Antibody variants against a DUF6922 protein

The target is a DUF6922 domain-containing protein from candidate division NC10: MVGVRAALPVSLANDATFLFPEVDVRELDIHEDWKYILGRVLEYGTLESVRWAVGTYGTARIREFVLGRGLQVLSRKTVNYWALVLGLQDEECIQRFLKGPRNPFWPN

The starting binder is an antibody Fv: VH: QITLKESGPTLVKPTQTLTLTCTVSGFSVASAAVHWIRQPPGKALEWLGVIRSAGKKIYNAAFMSRLTITKDNSKNQVVLTMNNMDPVDTATYYCARPFVASTLKYYWGQGTLVTVSS VL: DIQMTQSPSSLSASVGDRVTITCKASQDIRRFLAWYQQKPGKAPKLLIYDARARATGVPDRFSGSGYGTDFTFTISSLQPEDIATYFCQQLFSKRKTFGQGTKLEIK

Predicted complex (target, then binder):
Amino acid sequence: MVGVRAALPVSLANDATFLFPEVDVRELDIHEDWKYILGRVLEYGTLESVRWAVGTYGTARIREFVLGRGLQVLSRKTVNYWALVLGLQDEECIQRFLKGPRNPFWPN
Amino acid sequence: QITLKESGPTLVKPTQTLTLTCTVSGFSVASAAVHWIRQPPGKALEWLGVIRSAGKKIYNAAFMSRLTITKDNSKNQVVLTMNNMDPVDTATYYCARPFVASTLKYYWGQGTLVTVSS
Amino acid sequence: DIQMTQSPSSLSASVGDRVTITCKASQDIRRFLAWYQQKPGKAPKLLIYDARARATGVPDRFSGSGYGTDFTFTISSLQPEDIATYFCQQLFSKRKTFGQGTKLEIK
């Protein structure tokens, strides 16, 4: 498959403006840009947006994200939630992240 | 590989119109936004404006009376036009794609210095 | 337009020092802030986006933090190759704006 963009669904249009202010959302590709999209949807998305992300990427892809790039872009609350949902509480990187300094994106 | 390159005159006289062309490869200007930024020698970066994939233009209010950004999707080019140039407009002009979500990088052209003098 | 006020305007530090630069936005920009490094004669290079996320290939000594209006950029152990001018940029609004820059020199 070459050159075909997999666009964000129209049902996310209202969220897309709020979630992705740095880009023209029409330039996003759900397969190529999955890390950027997950970081914004898991942190700021509506329930509908999160359901779309789970259905689109699957829990395995979300697990990979949370254990990697997610620790740079997600708040402590969001990491804690997905660690519980995905059974990641015993992962060393999760334990280190949750014991570290407070994430500045989350107030006390 | 994403690249952007600015081309056009390096010397412009006061009151003349500057036209710079940004030639892009590695992505399509039909599918992505391109920005123009300038930097006077020794001074801060100044954002001039953007043309988005569908052609919507947003300009810095300080320049919008004399600034036009257009594009040609078939040539994969974006064109900056700035009227009534003044010596204070002497700067290095960049075209850029500031954020590429797939690579998590910003891409800038090498820049072209435009000197405005008599 | 959202003004970005950066401080200090210049600073001098020794190799191995911890360096801190701040950027303040005139209104809440949430986390939509980037930090750039610019060496003389070169285009700016993105170091940090999303306030704290390192761009691809950026060494761990570079970090960012903050949310809302107050942001901090840190070099944990200054290296000789880190001589540059550093800029913040807000990406929250349609009209992007830059801080005025901080010139970093090594003693």
């Amino acid at each position: 498959m070459v050159g075909v963009r997999a666009a964000l669904p129209v049902s996310l249009a209202n969220d897309a403006t709020f979630l992705f202010p740095e880009v023209d959302v029409r330039e996003l590709d759900i397969h190529e840009d999955w890390k950027y999209i997950l970081g914004r949807v898991l942190e700021y998305g509506t329930l509908e947006s999160v359901r779309w992300a789970v259905g689109t990427y699957g829990t395995a892809r979300i697990r990979e994200f949370v254990l990697g790039r997610g620790l740079q872009v997600l708040s402590r609350k969001t990491v804690n939630y997905w660690a519980l949902v995905l059974g990641l509480q015993d992962e060393e990187c999760i334990q280190r992240f949750l014991k570290g300094p407070r994430n500045p994106f989350w107030p006390n | 590989q994403i690249t952007l390159k600015e081309s056009g005159p390096t010397l412009v006289k006061p009151t003349q119109t500057l036209t710079l062309t940004c030639t892009v490869s590695g992505f399509s200007v039909a599918s992505a936004a391109v920005h123009w930024i300038r930097q006077p020698p020794g001074k801060a970066l100044e954002w001039l404006g953007v043309i988005r994939s569908a052609g919507k233009k947003i300009y810095n209010a300080a320049f919008m009376s004399r600034l036009t950004i257009t594009k040609d999707n078939s040539k994969n080019q974006v064109v900056l036009t700035m009227n009534n140039m003044d010596p204070v407009d002497t700067a290095t002009y960049y075209c850029a794609r500031p954020f590429v979500a797939s690579t998590l990088k910003y891409y800038w052209g090498q820049g072209t210095l435009v000197t405005v003098s008599s | 337009d959202i003004q970005m006020t950066q401080s200090p305007s210049s600073l001098s530090a020794s190799v191995g020092d911890r360096v801190t630069i701040t950027c303040k936005a005139s209104q809440d920009i949430r986390r939509f802030l980037a930090w750039y490094q610019q060496k003389p004669g070169k285009a700016p290079k993105l170091l940090i986006y999303d306030a704290r996320a390192r761009a691809t290939g950026v060494p761990d000594r570079f970090s960012g933090s903050g949310y809302g209006t107050d942001f901090t950029f840190t070099i944990s152990s200054l290296q000789p190759e880190d001589i540059a001018t550093y800029f913040c940029q807000q990406l929250f609004s349609k009209r992007k704006t830059f801080g005025q820059g901080t010139k970093l020199e090594i003693k």

HC and LC mark the binder's heavy and light chains, each numbered sequentially, and unmarked residues belong to the target. The HC faces an acidic stretch containing Asp24, Glu27, Glu32 and Asp33, and rests against Tyr36. The LC covers a mixed surface that includes Phe18, Pro21, Glu22, Arg40, Tyr44, Arg69 and Val73. All structures here are predicted, and the binding outcomes are computed from them rather than measured. Each trial modifies the best design so far and is compared with it.

What does LC A53L/K96R do to the starting design? Predicted affinity rises, and both replacements are kept. LC Leu53 packs against Val73, which alanine only grazed, while LC Arg96 hydrogen-bonds to the Glu22 backbone, where lysine only brushed Pro21. Either added reach could explain the gain, which comes despite HC Arg97 losing its salt bridge to Glu27.

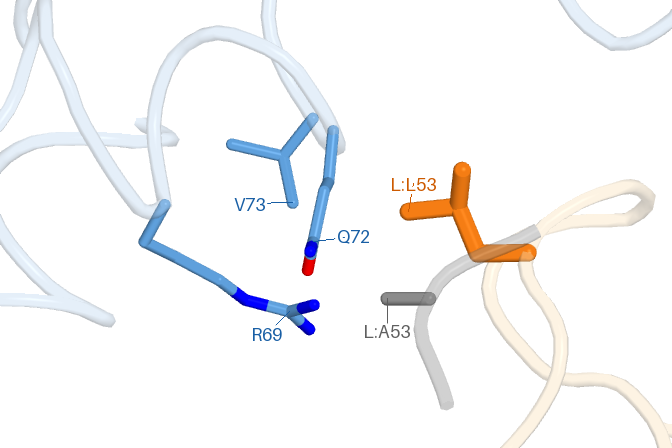
LC A53L is shown with the old side chain gray, the new one orange, and target Arg69, Gln72 and Val73 blue. Each close-up shows one of several predicted models, with close polar atoms joined by dashes; the text follows the consensus of the predictions, so the two can differ.

How does HC R97M fare? It is expected to reduce affinity and is dropped. HC Arg97 now only skims Glu27, and methionine makes no lasting contact. A positive charge near this acidic stretch may help even without a steady salt bridge.

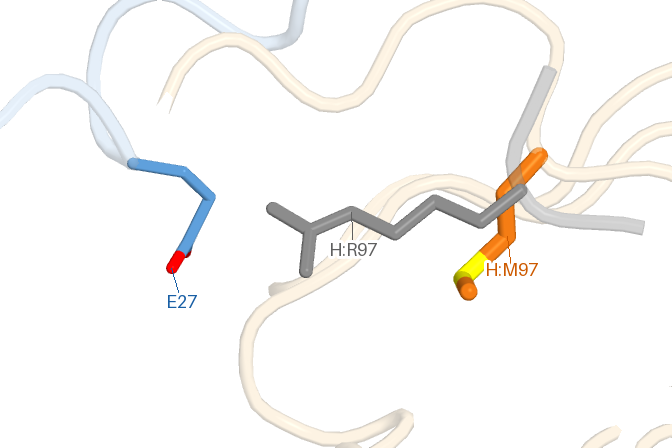
HC R97M is shown near target Glu27.

What follows from LC R52L? The variant is a poorer predicted binder. LC Arg52 lies against Phe105 and Trp106, whereas leucine hardly reaches Gln72. Arginine's long, cationic side chain probably suits these aromatic rings better, and it stays.

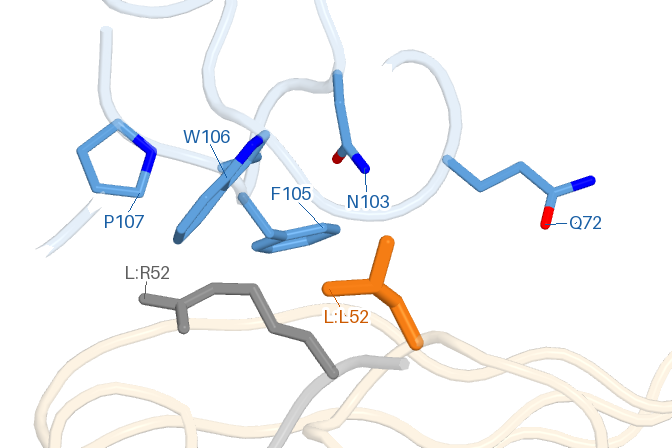
LC R52L appears with target Gln72, Phe105 and Trp106.

What is the effect of HC A32S? Predicted affinity falls, so alanine remains. Serine turns a glancing contact with Glu27 into a hydrogen bond, and HC Arg97 regains its salt bridge, but HC Arg52 loses its own to Asp24. This mixed exchange does not clearly explain the decline.

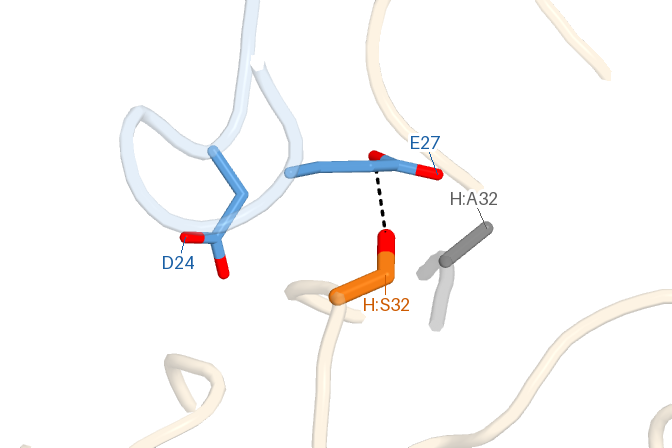
HC A32S is drawn beside target Asp24 and Glu27.

What happens with HC A54G/S102I? The pair is predicted to destabilize the complex severely and is discarded. Beforehand, HC Ala54 brushes Arg26 and HC Ser102 makes a backbone hydrogen bond to Asp33. Afterwards the binder cannot be placed reliably, so the new contacts and each replacement's share are unknown.

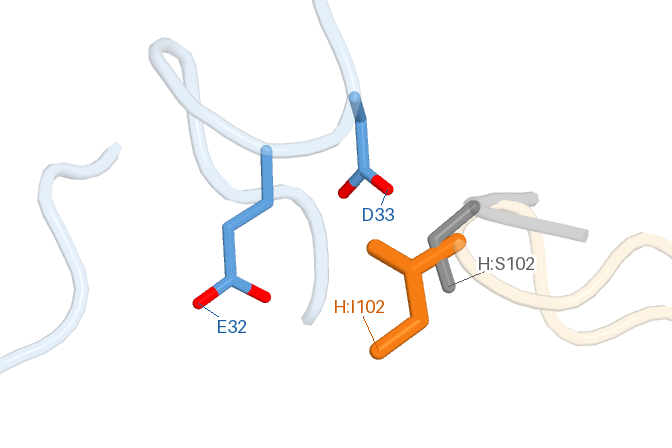
HC S102I is shown with target Glu32 and Asp33.

Does HC R52T change anything? It is predicted to be harmless, but brings no gain and is not kept. HC Arg52 forms a salt bridge with Asp24 while sitting near the positive Arg26; threonine scarcely meets Asp24. Lost attraction may be offset by relieved repulsion and the returning bridge between HC Arg97 and Glu27.

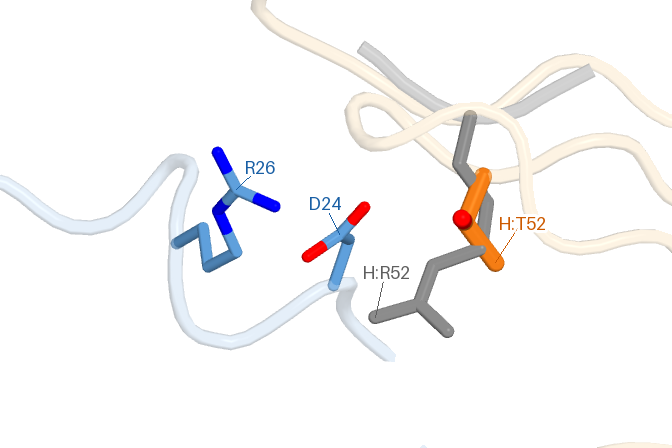
HC R52T appears beside target Asp24 and Arg26.

What does HC A33S do? It is expected to enhance affinity and is carried forward. HC Ser33 keeps alanine's backbone hydrogen bond to Glu27 and adds one from its side chain. A small hydroxyl donor seems well matched to this carboxylate, reaching it without disturbing other contacts.

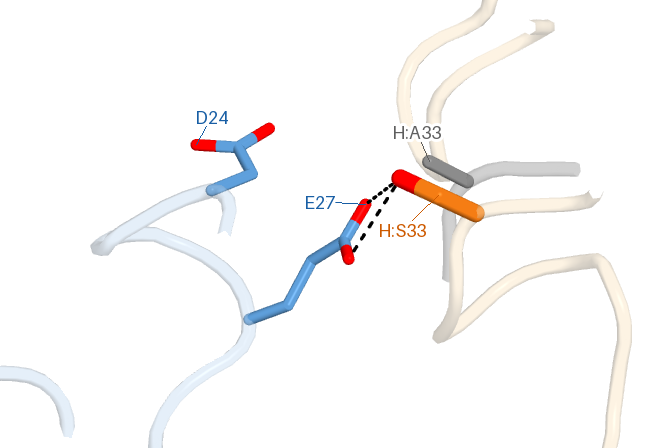
HC A33S is drawn with target Asp24 and Glu27.

How does HC R52Y compare? Predicted affinity falls, and arginine stays. Tyrosine still packs against Asp24 but cannot form the salt bridge. Since threonine also gave up that bridge and was tolerated, the bulky ring may be part of the problem.

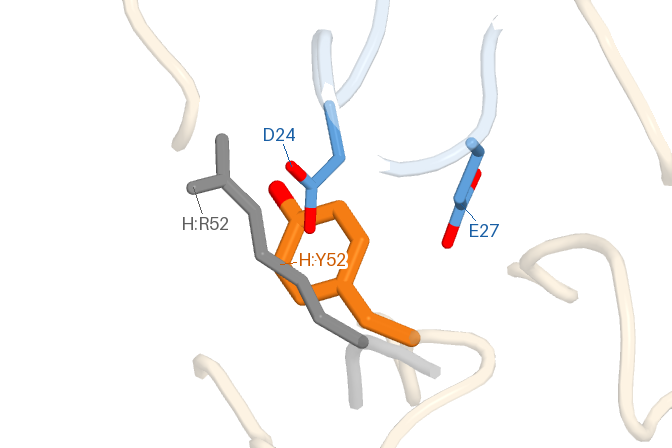
HC R52Y is shown near target Asp24 and Glu27.

What if the replacements are combined as HC R52Y/LC R52L? Together they are predicted to be harmful, and neither is kept. HC Tyr52 again lacks the Asp24 salt bridge. LC Leu52 touches Phe105, giving up arginine's contact with Trp106 and its hydrogen bond to the Val73 backbone. The binder also shifts, and HC Ser33 loses its hydrogen bonds to Glu27, so the cost may be spread widely.

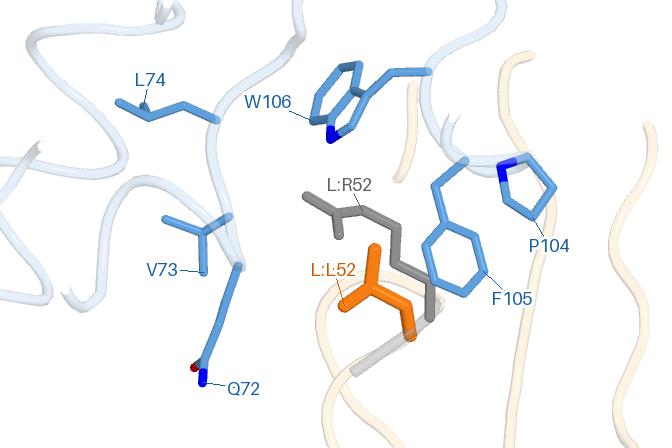
LC R52L appears with target Val73, Phe105 and Trp106.

What comes of reversing a charge with HC K56E? Predicted affinity is about unchanged, and lysine is retained. Lysine has no regular partner, while glutamate pairs with Arg26. Meanwhile HC Arg52 loses its salt bridge to Asp24, so the two effects may cancel.

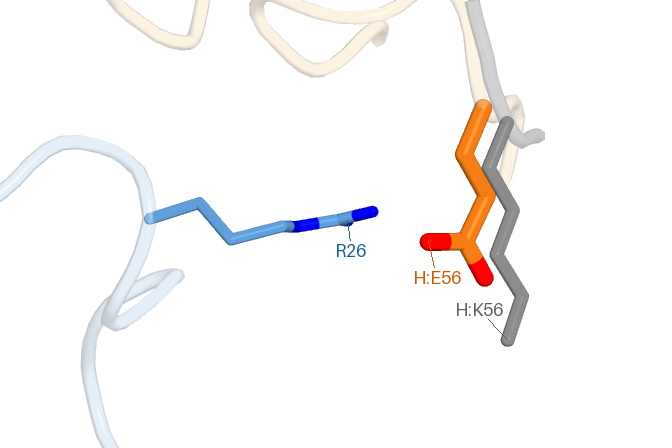
HC K56E is drawn beside target Arg26.

How does the design respond to HC A32V/R52F? It becomes a poorer predicted binder, and the pair is dropped. HC Val32, like alanine, only grazes the target, and HC Phe52 loses arginine's hold on Asp24. HC Ser33 and HC Ser53 also lose hydrogen bonds to Glu27, suggesting that the added nonpolar bulk fits this polar patch badly.

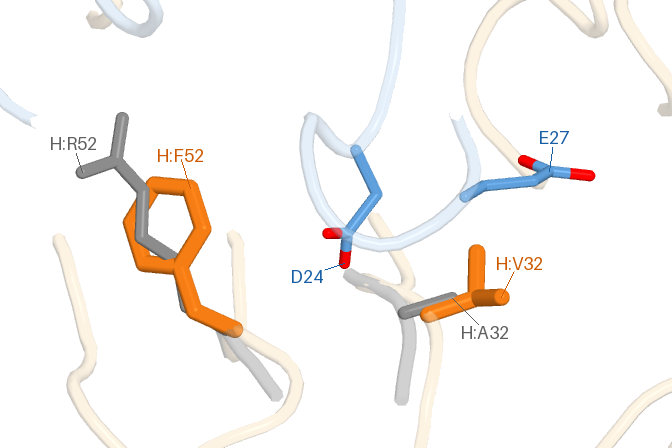
HC A32V/R52F is shown near target Asp24 and Glu27, with the old binder laid onto the new pose.

What about HC F99D/A101P? This pair is expected to reduce affinity and is set aside. HC Phe99 packs against Glu22, Val23 and Tyr36, and HC Ala101 against Asp33 and Tyr36. Aspartate instead brings negative charge close to Glu27, and proline finds no stable contact. Repulsion and lost packing probably outweigh new contacts made by HC Val100 and HC Lys105.

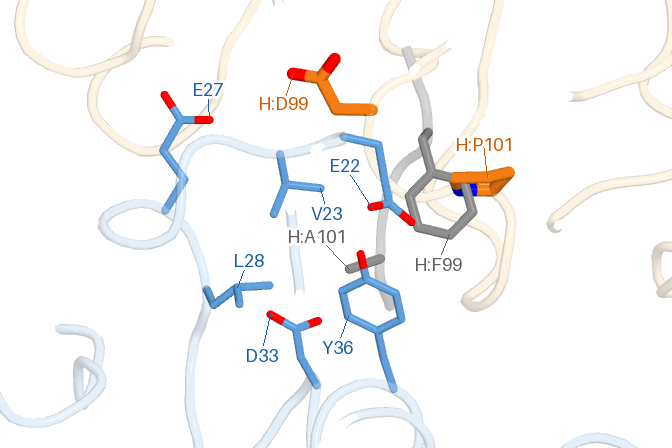
HC F99D/A101P appears with target Glu22, Val23, Glu27, Asp33 and Tyr36.

What does HC R52F do alone? It is predicted to destabilize the complex and is not adopted. Phenylalanine, like tyrosine, rests against Asp24 without arginine's salt bridge. An aromatic ring appears to be a poor partner for this carboxylate, with or without a hydroxyl.

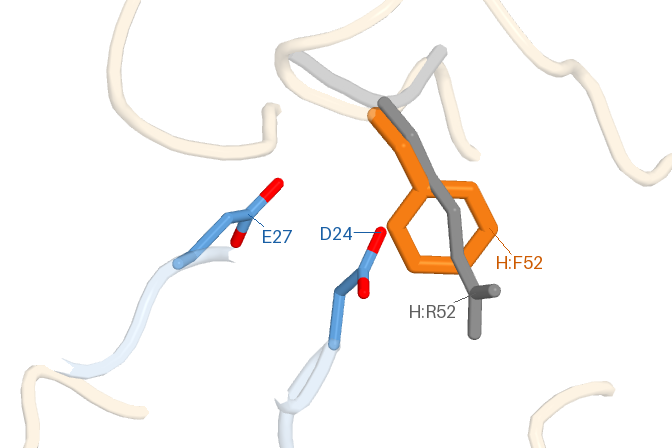
HC R52F is drawn with target Asp24 and Glu27.

Where does LC R31I lead? It gives a better predicted binder, which becomes the best design so far. Both side chains pack against Tyr44, but arginine also puts a positive charge near Arg40. Isoleucine likely helps by preserving the packing while removing that repulsion.

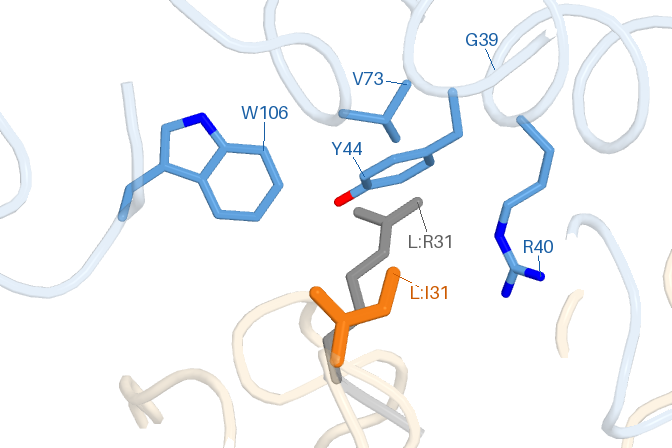
LC R31I is shown with target Arg40, Tyr44, Val73 and Trp106.

How does HC F99M/LC R30K turn out? Predicted affinity falls, so neither is carried forward. HC Met99 keeps phenylalanine's contact with Tyr36 and also touches Glu22 and Val23. LC Lys30 loses arginine's packing against Phe18 and the hydrogen bond to its backbone. That loss is a plausible cause, though neither replacement is tested alone.

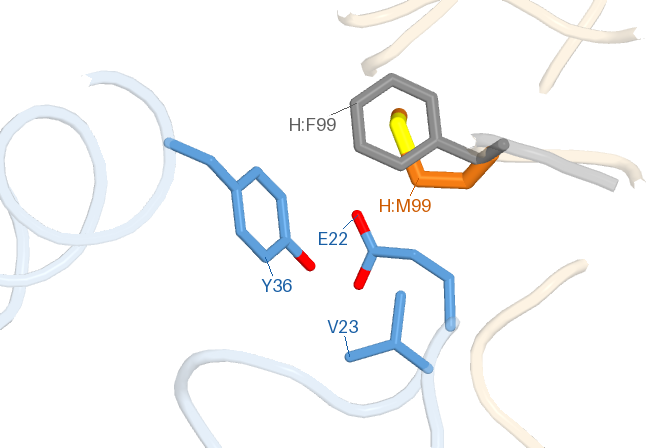
HC F99M appears beside target Glu22, Val23 and Tyr36.

What results from LC R96H? The replacement is predicted to be harmful, and arginine remains. LC Arg96 lies against Glu22 and hydrogen-bonds to its backbone, whereas histidine makes only faint contact. Histidine is probably too short to donate the same bond.

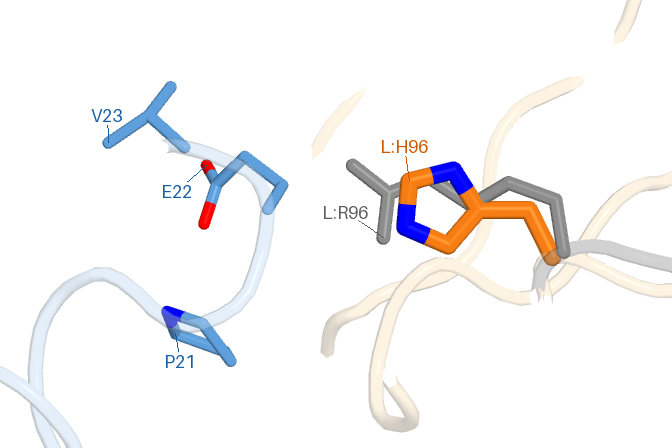
LC R96H is drawn near target Pro21, Glu22 and Val23.

What is the effect of LC F32Y/Y49V? Predicted affinity falls sharply, and the pair is discarded. LC Tyr32 keeps phenylalanine's packing against Pro21, Glu22 and Arg40 and adds a hydrogen bond to Arg40. LC Val49, in the framework, loses tyrosine's hydrogen bond to Arg69. That loss, or the cost of burying a new hydroxyl, could contribute, but the trial cannot separate them.

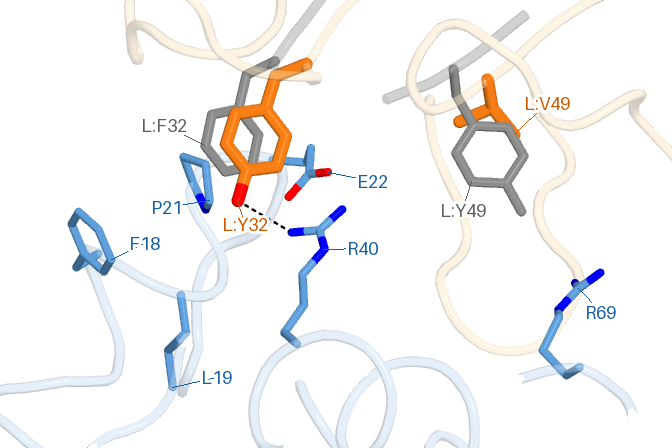
LC F32Y/Y49V is shown with target Pro21, Glu22, Arg40 and Arg69.

How does HC S33K fare? It is expected to reduce affinity greatly, so serine stays. Lysine keeps the backbone hydrogen bond to Glu27 but loses the side-chain one. HC Ser53 also loses contacts with Glu27, and HC Arg52 its packing against Asp24. Despite its complementary charge, lysine is probably too large here.

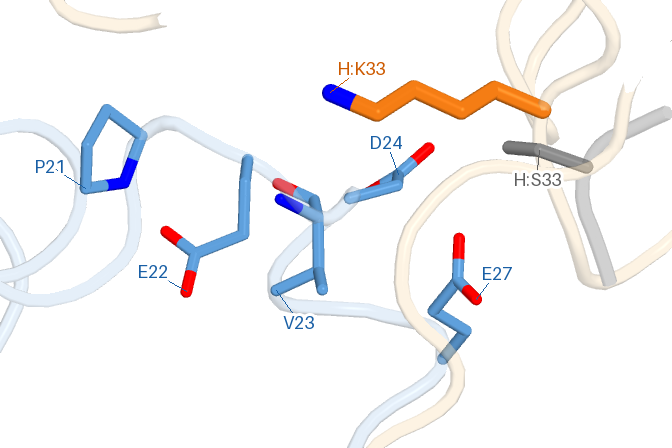
HC S33K appears with target Glu22, Asp24 and Glu27.

The best design overall carries HC A33S and LC R31I/A53L/K96R: VH: QITLKESGPTLVKPTQTLTLTCTVSGFSVASASVHWIRQPPGKALEWLGVIRSAGKKIYNAAFMSRLTITKDNSKNQVVLTMNNMDPVDTATYYCARPFVASTLKYYWGQGTLVTVSS VL: DIQMTQSPSSLSASVGDRVTITCKASQDIRIFLAWYQQKPGKAPKLLIYDARLRATGVPDRFSGSGYGTDFTFTISSLQPEDIATYFCQQLFSKRRTFGQGTKLEIK

It is a far better predicted binder than the start, although its interface is modelled with only moderate confidence.

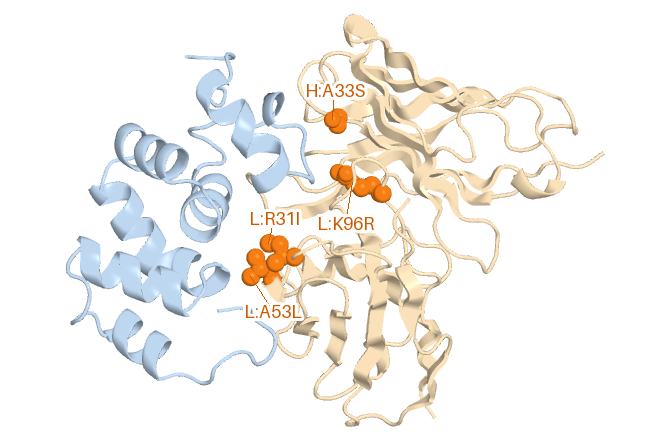
The whole final complex shows the target in pale blue, the binder in pale orange, and side chains that differ from the start as orange spheres.

Along the target's acidic stretch, the predictions favor a small hydrogen-bond donor, HC Ser33, holding Glu27 alongside HC Ser53. They prefer alanine to serine at HC position 32 and arginine to methionine at HC position 97. HC position 52, by Asp24, accepts arginine or threonine. HC Phe99 and HC Ala101 cover Tyr36, though their replacements are tested only in pairs.

On the LC, the predictions favor nonpolar packing by LC Ile31 against Tyr44, and long arginines at LC positions 52 and 96, the former reaching Val73 and Trp106 and the latter Glu22. Paired replacements give less direct support to LC Leu53 against Val73, LC Arg30 at Phe18, LC Phe32 by Arg40 and LC Tyr49 at Arg69.

The predictions argue against aromatic rings at HC position 52, a long side chain at HC position 33, and like charges beside Arg40 or Glu27. On this target, a new hydrogen bond or salt bridge looks most useful when it leaves the neighbouring contacts intact.